# A nanobody against a Nonomuraea STAS domain

The target is a STAS domain-containing protein from Nonomuraea.

Target sequence: MLRVTVRRDRSAVVVALKGELDLHTQPLAEDAFAQVLTETAPHPSGVIADLSELTFCDSTGLSALISARHRLAADGRPLVLAGVHDRVTQVLSLTGLDRVFGCYATVAEAASALDQDG

Starting nanobody, numbered sequentially along the chain: QVQLAESGGGLVQPGGSLRLSCSASGGTFSLIAMGWYRQAPGKQRELVASILIFIDGFTNYADSVKGRFTISRDNVEKRVYLEMNNLKPEDTAVYYCNAIDMSNTYWGQGTQVTVSS

This is the structural model for those sequences.
Amino acid sequence: MLRVTVRRDRSAVVVALKGELDLHTQPLAEDAFAQVLTETAPHPSGVIADLSELTFCDSTGLSALISARHRLAADGRPLVLAGVHDRVTQVLSLTGLDRVFGCYATVAEAASALDQDG
Amino acid sequence: QVQLAESGGGLVQPGGSLRLSCSASGGTFSLIAMGWYRQAPGKQRELVASILIFIDGFTNYADSVKGRFTISRDNVEKRVYLEMNNLKPEDTAVYYCNAIDMSNTYWGQGTQVTVSS
């Protein structure tokens, strides 16, 4: 099961993914990122995917994150990852995806990075 | 359980070329990426190149090999290749194939590449 919440943290939008991101739950994540793209104000400096409570992610989940990044980049907004831990951190490093997304230990660090750039 | 079989190492002169191959067998359905690492005597194991298995268009290279090495994959057989061109003595190392899924990292036994006059 996946629970998704969307909130603002300073000038960034945080999409928190809690639980399992897989084939069955990816539509919930996709809907949340689509909601960010349709919000009217104020325009965010970037989007933070908070993975700190993500307990499972497979290749379908990684594909959903990659797709979300592509769509947000087309809208001129970065997608960064926060709260990556344990095996997810190692996978991102081994695949080079940590260079694709930008990865931070905490949401606070990700938000600070986006504020400095924005 | 994933098992990796490497081939293609050997002795080559500076400026030469080699092609490494690695095949994965066993429980490969959940593989995310495959790639190559290398370790020279007295050094830490370092990434050479990696490629995502589940999606096209994502490769990653160490800066020291960009423009000289190319990783590619065979979509059908869970096999990756490393084309190594313009080889230098600094490329001398044991080259290890690896594969990863969300739970595990798998390593081959390694193949020696030696670049010397």

The nanobody starts out lying across a largely helical face of the target. In CDR1, I32 touches the target's L62. In CDR2, L52, F54, I55 and F58 cover a mostly nonpolar patch that includes L62, I66, L97 and V100. CDR3 sets I100 and M102 against the target's V91 and hydrogen-bonds to R87, while framework N60 bonds to R99.

All structures and binding effects described here are computed, not measured. Mutations are always in the nanobody, and each trial builds on the current lead, initially the starting design.

## Trial 1: F54Q/D101S/N104H

With F54→Q/D101→S/N104→H, the modelled interaction holds steady. Q54 gives up the ring's packing on the target's S59, L62, S63 and I66, but the nanobody's Y37 and S50 gain hydrogen bonds to the target backbone, perhaps compensating. Positions 101 and 104 keep their backbone bonds to the target's R87. The starting design stays.

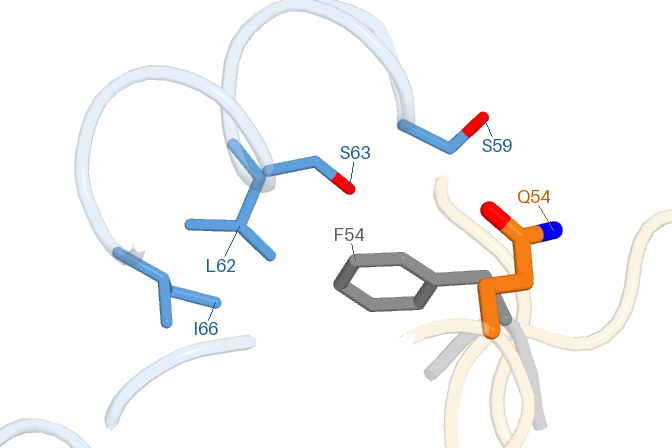
F54→Q, with the old side chain gray, the new one orange, and target residues S59, L62, S63 and I66 blue. Throughout, dashed lines are the polar contacts of just the one model drawn; only those that persist from model to model count as bonds in the text.

## Trial 2: S50I/F54I

S50→I/F54→I strengthens the modelled interaction. In CDR2, S50 only grazes the target's L94 and T95, whereas I50 packs against T95. The smaller I54 keeps the target's nonpolar L62 and I66 and leaves the serines. Better matching of nonpolar surfaces may explain the pair's gain, and this becomes the current lead.

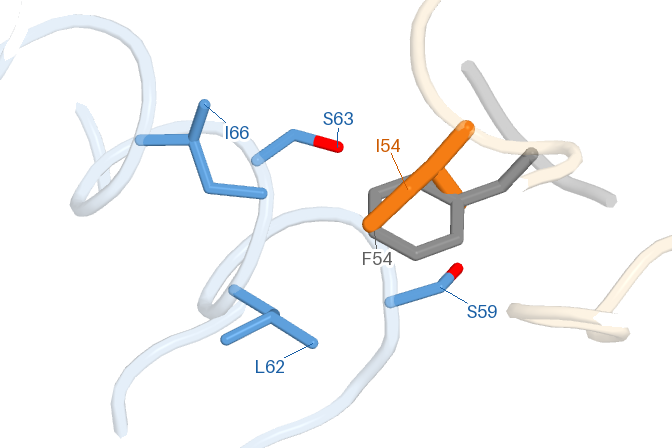
F54→I beside the target's S59, L62, S63 and I66.

## Trial 3: I50Q/I54W/F58N

The modelled interaction gets weaker with I50→Q/I54→W/F58→N. Q50 trades packing for a hydrogen bond to the target's L94 backbone, and N58 abandons L97 and V100. W54 spreads widely, but its neighbors L52 and I55 lose packing. The large ring apparently cannot repay these losses, and the set is dropped.

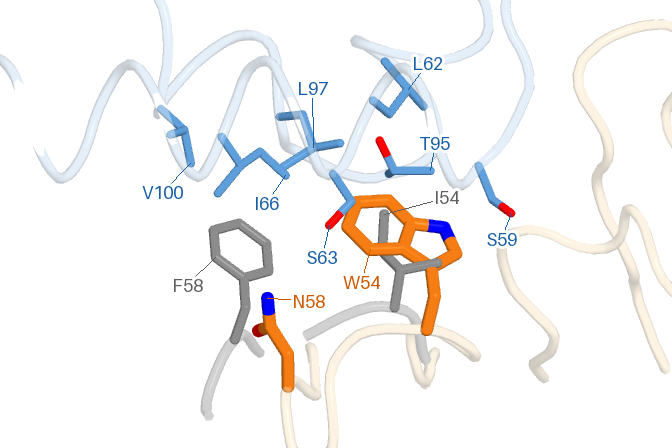
I54→W and F58→N with the target's L62, I66, L97 and V100.

## Trial 4: I50S/N104P

I50→S/N104→P weakens the modelled interaction. Serine again scarcely reaches the target's L94 and T95, while P104 retains the backbone bond to R87. Lost packing at 50 is the visible cost, though proline could also strain CDR3. Neither is kept.

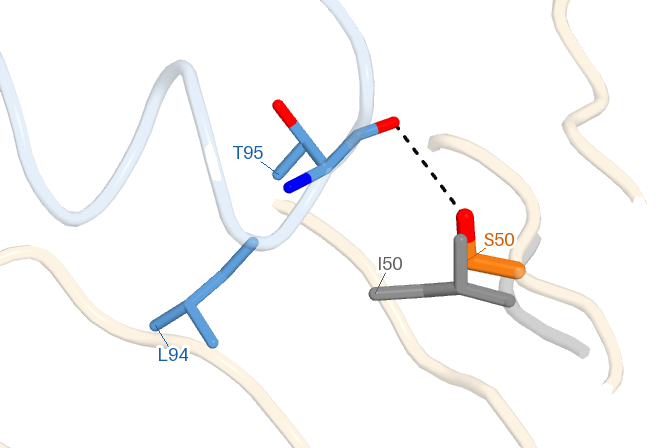
I50→S near the target's L94 and T95.

## Trial 5: I32K/I54N

After I32→K/I54→N, the modelled interaction is far weaker, and the nanobody cannot be placed reliably. Both isoleucines rest on the target's L62 in the current lead, which is retained. Charged and polar replacements plausibly suit that greasy surface poorly.

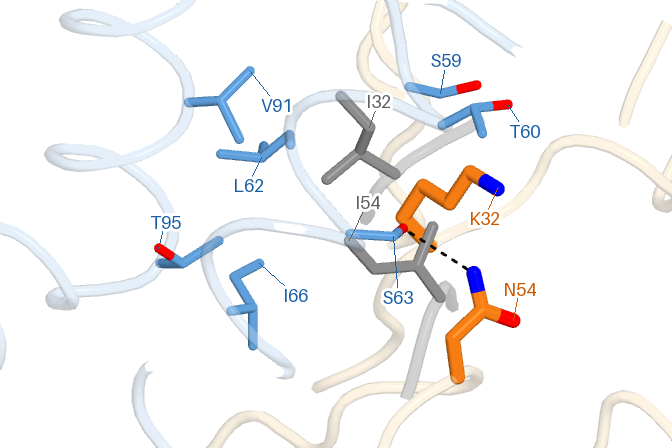
I32→K and I54→N around the target's S59, L62 and I66.

## Trial 6: S103P

S103→P makes the modelled interaction weaker. Where serine merely brushes the target's R87, proline bonds to it through the backbone and packs on F56. However, the nanobody's D101 loses its R87 bond, and I54 and I100 lose packing. The rigid ring may reshape CDR3 at its neighbors' expense, and it is discarded.

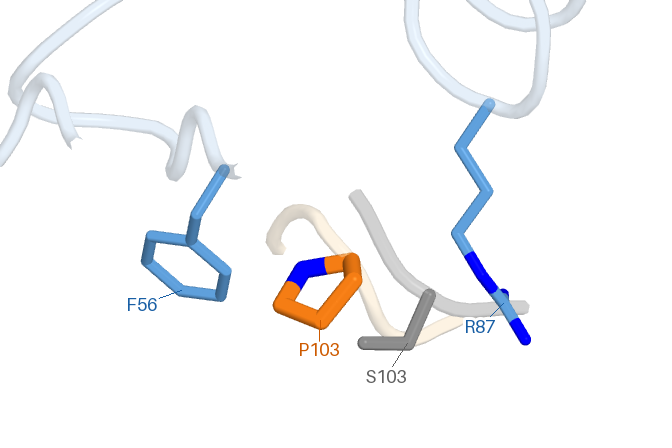
S103→P next to the target's F56 and R87.

## Trial 7: I32V/S103I/T105D

I32→V/S103→I/T105→D gives a stronger modelled interaction. V32 preserves packing on the target's S59 and L62, and I103 makes only glancing contact. D105 turns threonine's hydrogen bond to the target's R87 into a salt bridge. That charge pairing is a likely contributor, although it is not tested alone. All three enter the current lead.

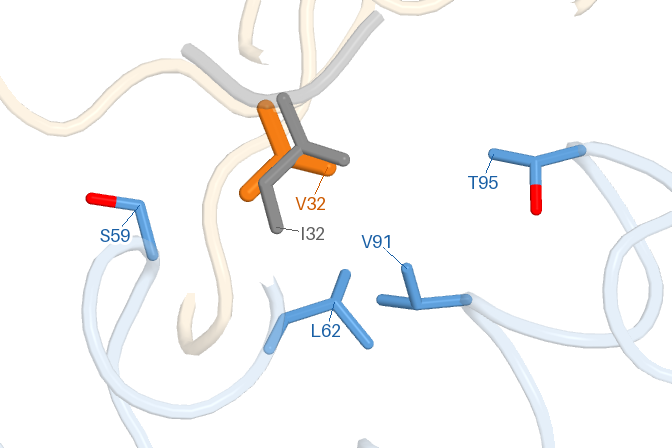
I32→V among the target's S59, L62, V91 and T95.

## Trial 8: L52N/T59H

The modelled interaction weakens under L52→N/T59→H. Both CDR2 residues gain hydrogen bonds to the target's T95, H59 through its backbone. But N52 lacks leucine's contact with the target's L97, and the nanobody's N60 releases R99. New polar bonds seem a poor exchange here, so the pair is rejected.

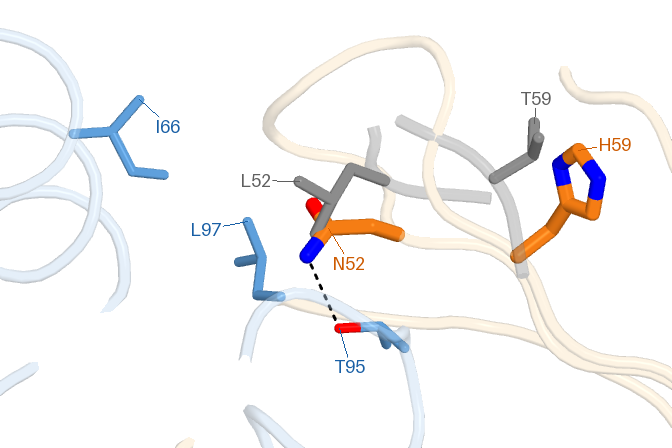
L52→N and T59→H by the target's I66, T95 and L97.

## Trial 9: I100F

I100→F leaves the modelled interaction about the same. Isoleucine packs on the target's V91, and the ring extends to L94 and T95 as well. There is evidently room, but added contact brings no clear benefit, and I100 stays.

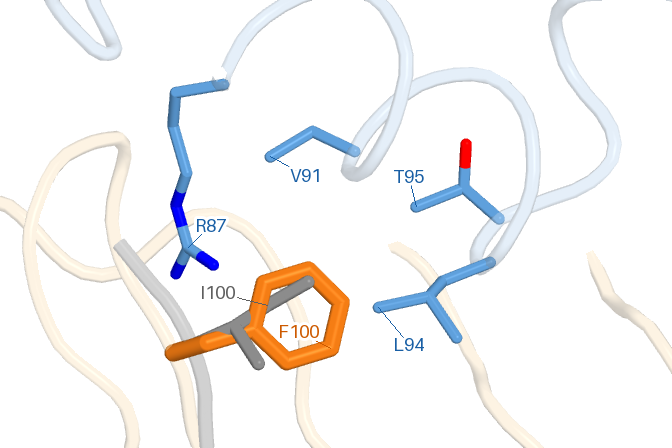
I100→F facing the target's V91, L94 and T95.

## Trial 10: F58L

With F58→L, the modelled interaction gets stronger. Both side chains pack on the target's L97 and V100, so the contacts alone do not explain the gain. A smaller, more flexible leucine may fit this aliphatic patch more comfortably. L58 joins the current lead.

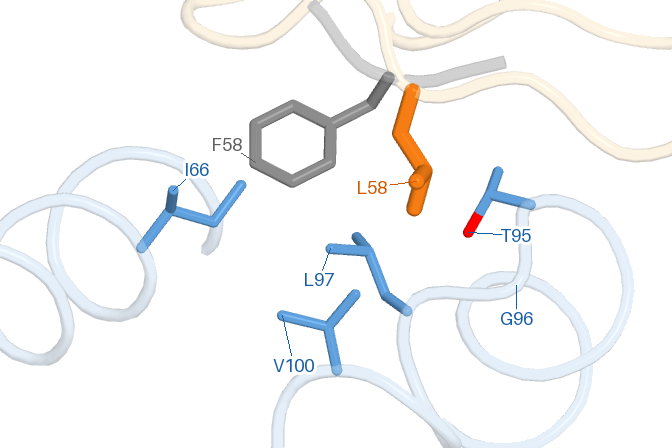
F58→L against the target's L97 and V100.

## Trial 11: L31V/D101M

L31→V/D101→M greatly weakens the modelled interaction. The nanobody shifts, with the previously free position 31 bonding through its backbone to the target's S59, and M101 adding packing on F56 and D58. Meanwhile, CDR2 loses contacts with the target's I66 and L97, which probably matter more. Both mutations are dropped.

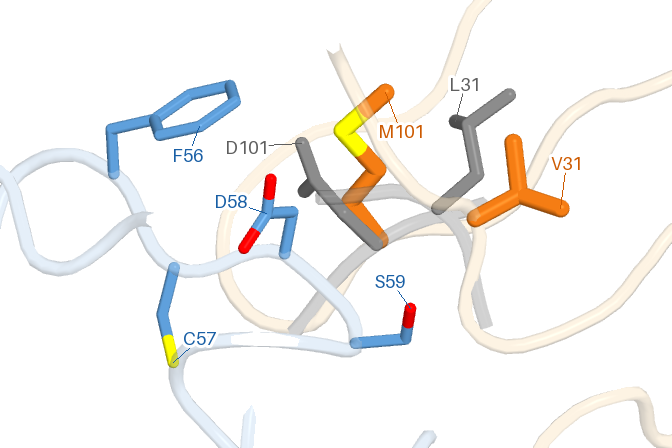
D101→M and L31→V near the target's F56, D58 and S59, with the old binder overlaid on the new pose.

## Trial 12: I54V/M102S/N104P

A far weaker modelled interaction follows I54→V/M102→S/N104→P, and no dependable pose emerges. In the current lead, M102 lies against the target's C57, D58, V88 and V91, a span serine cannot cover. Shortening I54 at the target's L62 and stiffening CDR3 may add to the damage. None is kept.

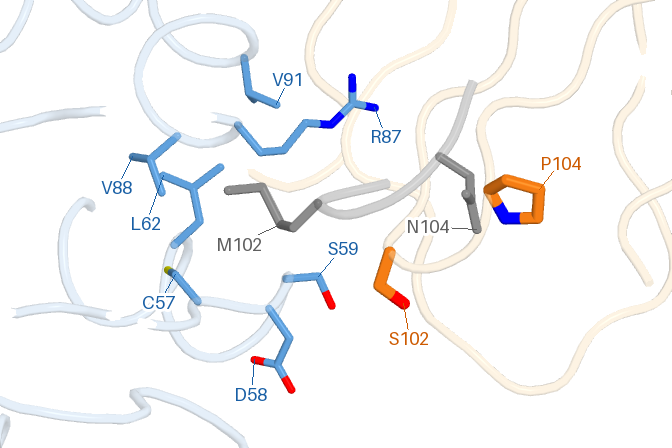
M102→S and N104→P, overlaid on the earlier pose, with the target's C57, R87, V88 and V91.

## Trial 13: A33S

A33→S makes the modelled interaction much weaker. Either CDR1 residue only skims the target's T95, yet the nanobody's I50 and N60 lose contacts with L94 and T95. The hydroxyl may disturb a tight junction, though the contacts hardly account for so large an effect. A33 stays.

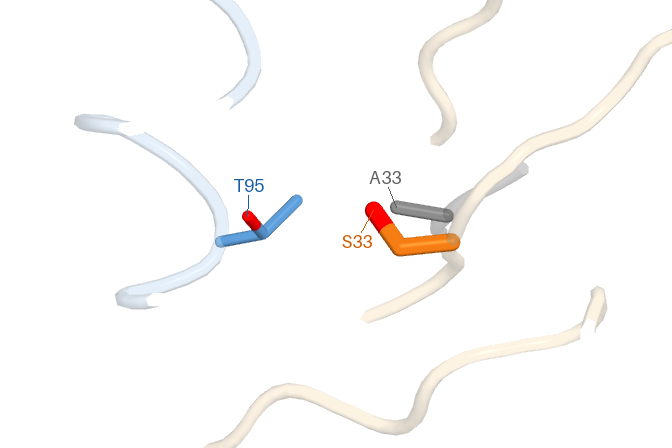
A33→S beside the target's T95.

## Trial 14: F29I/D101E/N104I

The modelled interaction drops sharply with F29→I/D101→E/N104→I. Position 29 remains marginal at the target's S59 and E101 keeps the backbone bond to R87, but I104 loses its own. Altered loop shape may also contribute, and the set is discarded with no single cause established.

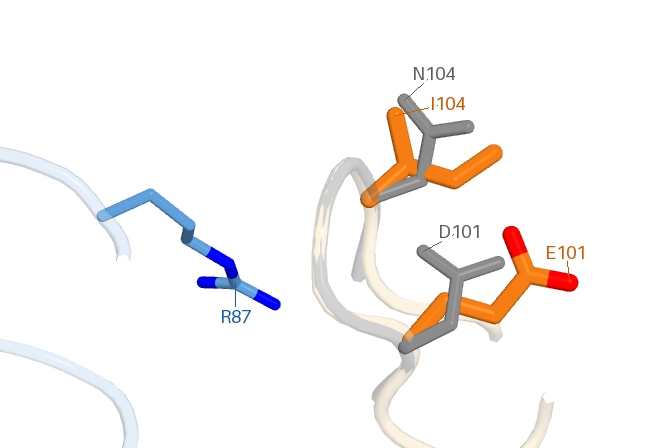
D101→E and N104→I at the target's R87.

## Trial 15: S30A/N104W

S30→A/N104→W has little effect on the modelled interaction. Position 30 still just brushes the target's S59, and W104 preserves the bond to R87. A bond made by the backbone can evidently survive a much larger side chain. The current lead stands.

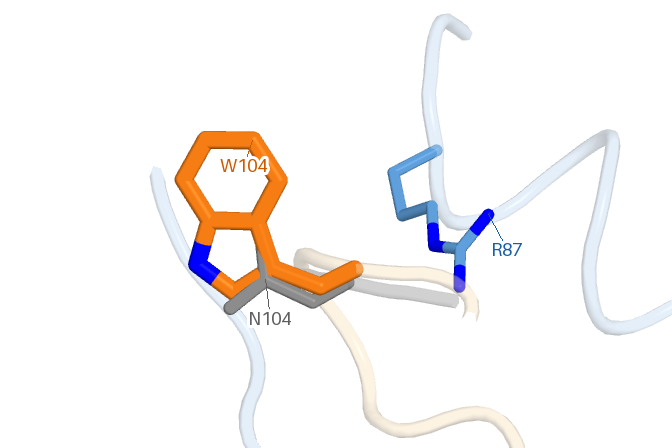
N104→W alongside the target's R87.

## Trial 16: I103T

With I103→T, the modelled interaction is essentially unchanged. Isoleucine grazes the target's F56 and R87, and threonine only R87, suggesting a peripheral position that accepts either polarity. I103 is retained.

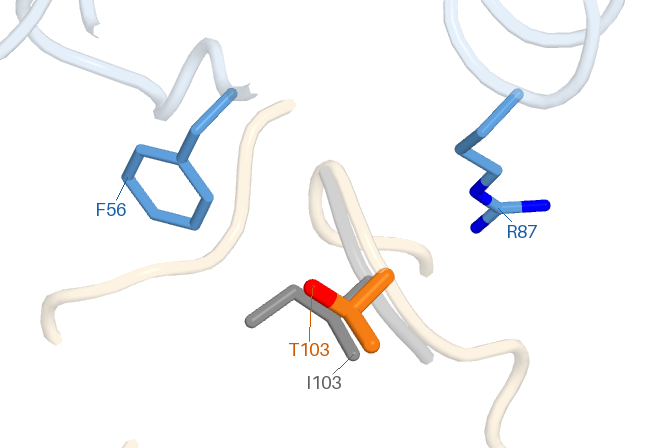
I103→T near the target's F56 and R87.

## Trial 17: L52Y/D56N/D101T

L52→Y/D56→N/D101→T leaves the modelled interaction far weaker, with no trustworthy placement. Tyrosine may crowd the site where L52 meets the target's T95 and L97. N56 removes the charge from a residue that hydrogen-bonds to the target's H70, and T101 could distort the backbone facing R87. These effects cannot be separated, and the set is rejected.

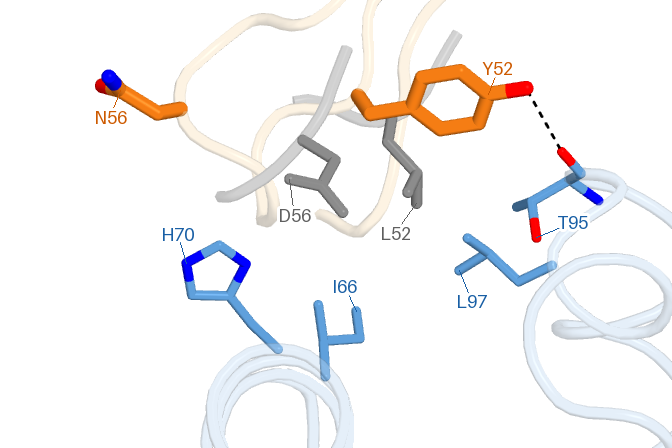
L52→Y and D56→N with the target's H70, T95 and L97.

## The final design

The best design comes from trial 10 and carries I32→V/S50→I/F54→I/F58→L/S103→I/T105→D. Its modelled interaction is far stronger than at the start, and its interface is predicted with confidence.

Final sequence: QVQLAESGGGLVQPGGSLRLSCSASGGTFSLVAMGWYRQAPGKQRELVAIILIIIDGLTNYADSVKGRFTISRDNVEKRVYLEMNNLKPEDTAVYYCNAIDMINDYWGQGTQVTVSS

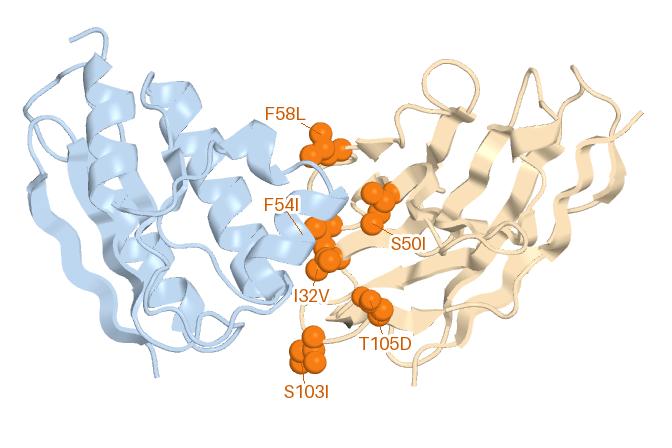
The final complex, with the target pale blue, the binder pale orange, and side chains that differ from the start as orange spheres.

## What this target wants

The predictions favor medium-sized aliphatic side chains across the target's nonpolar face. The nanobody's V32, I54 and I55 cover the helix running from S59 to I66, while I50, L52 and L58 cover L94, T95, L97 and V100. In CDR3, they favor a nonpolar residue at 100 and a long one at 102, both against the target's V91.

Polar contacts complete the predicted interface: the nanobody's D56 meets H70, N60 meets R99, and R87 receives a salt bridge from D105 and backbone bonds from 101 and 104. Position 104 accepts asparagine, histidine or tryptophan in the combinations tried, but backbone contact does not guarantee free substitution.

The predictions argue against serine at 33, proline at 103, and combinations that swap nonpolar packing for polar groups or pull CDR2 off the target's L97. Extra bulk brings no clear predicted reward: phenylalanine merely ties with isoleucine at 100, and leucine outperforms it at 58.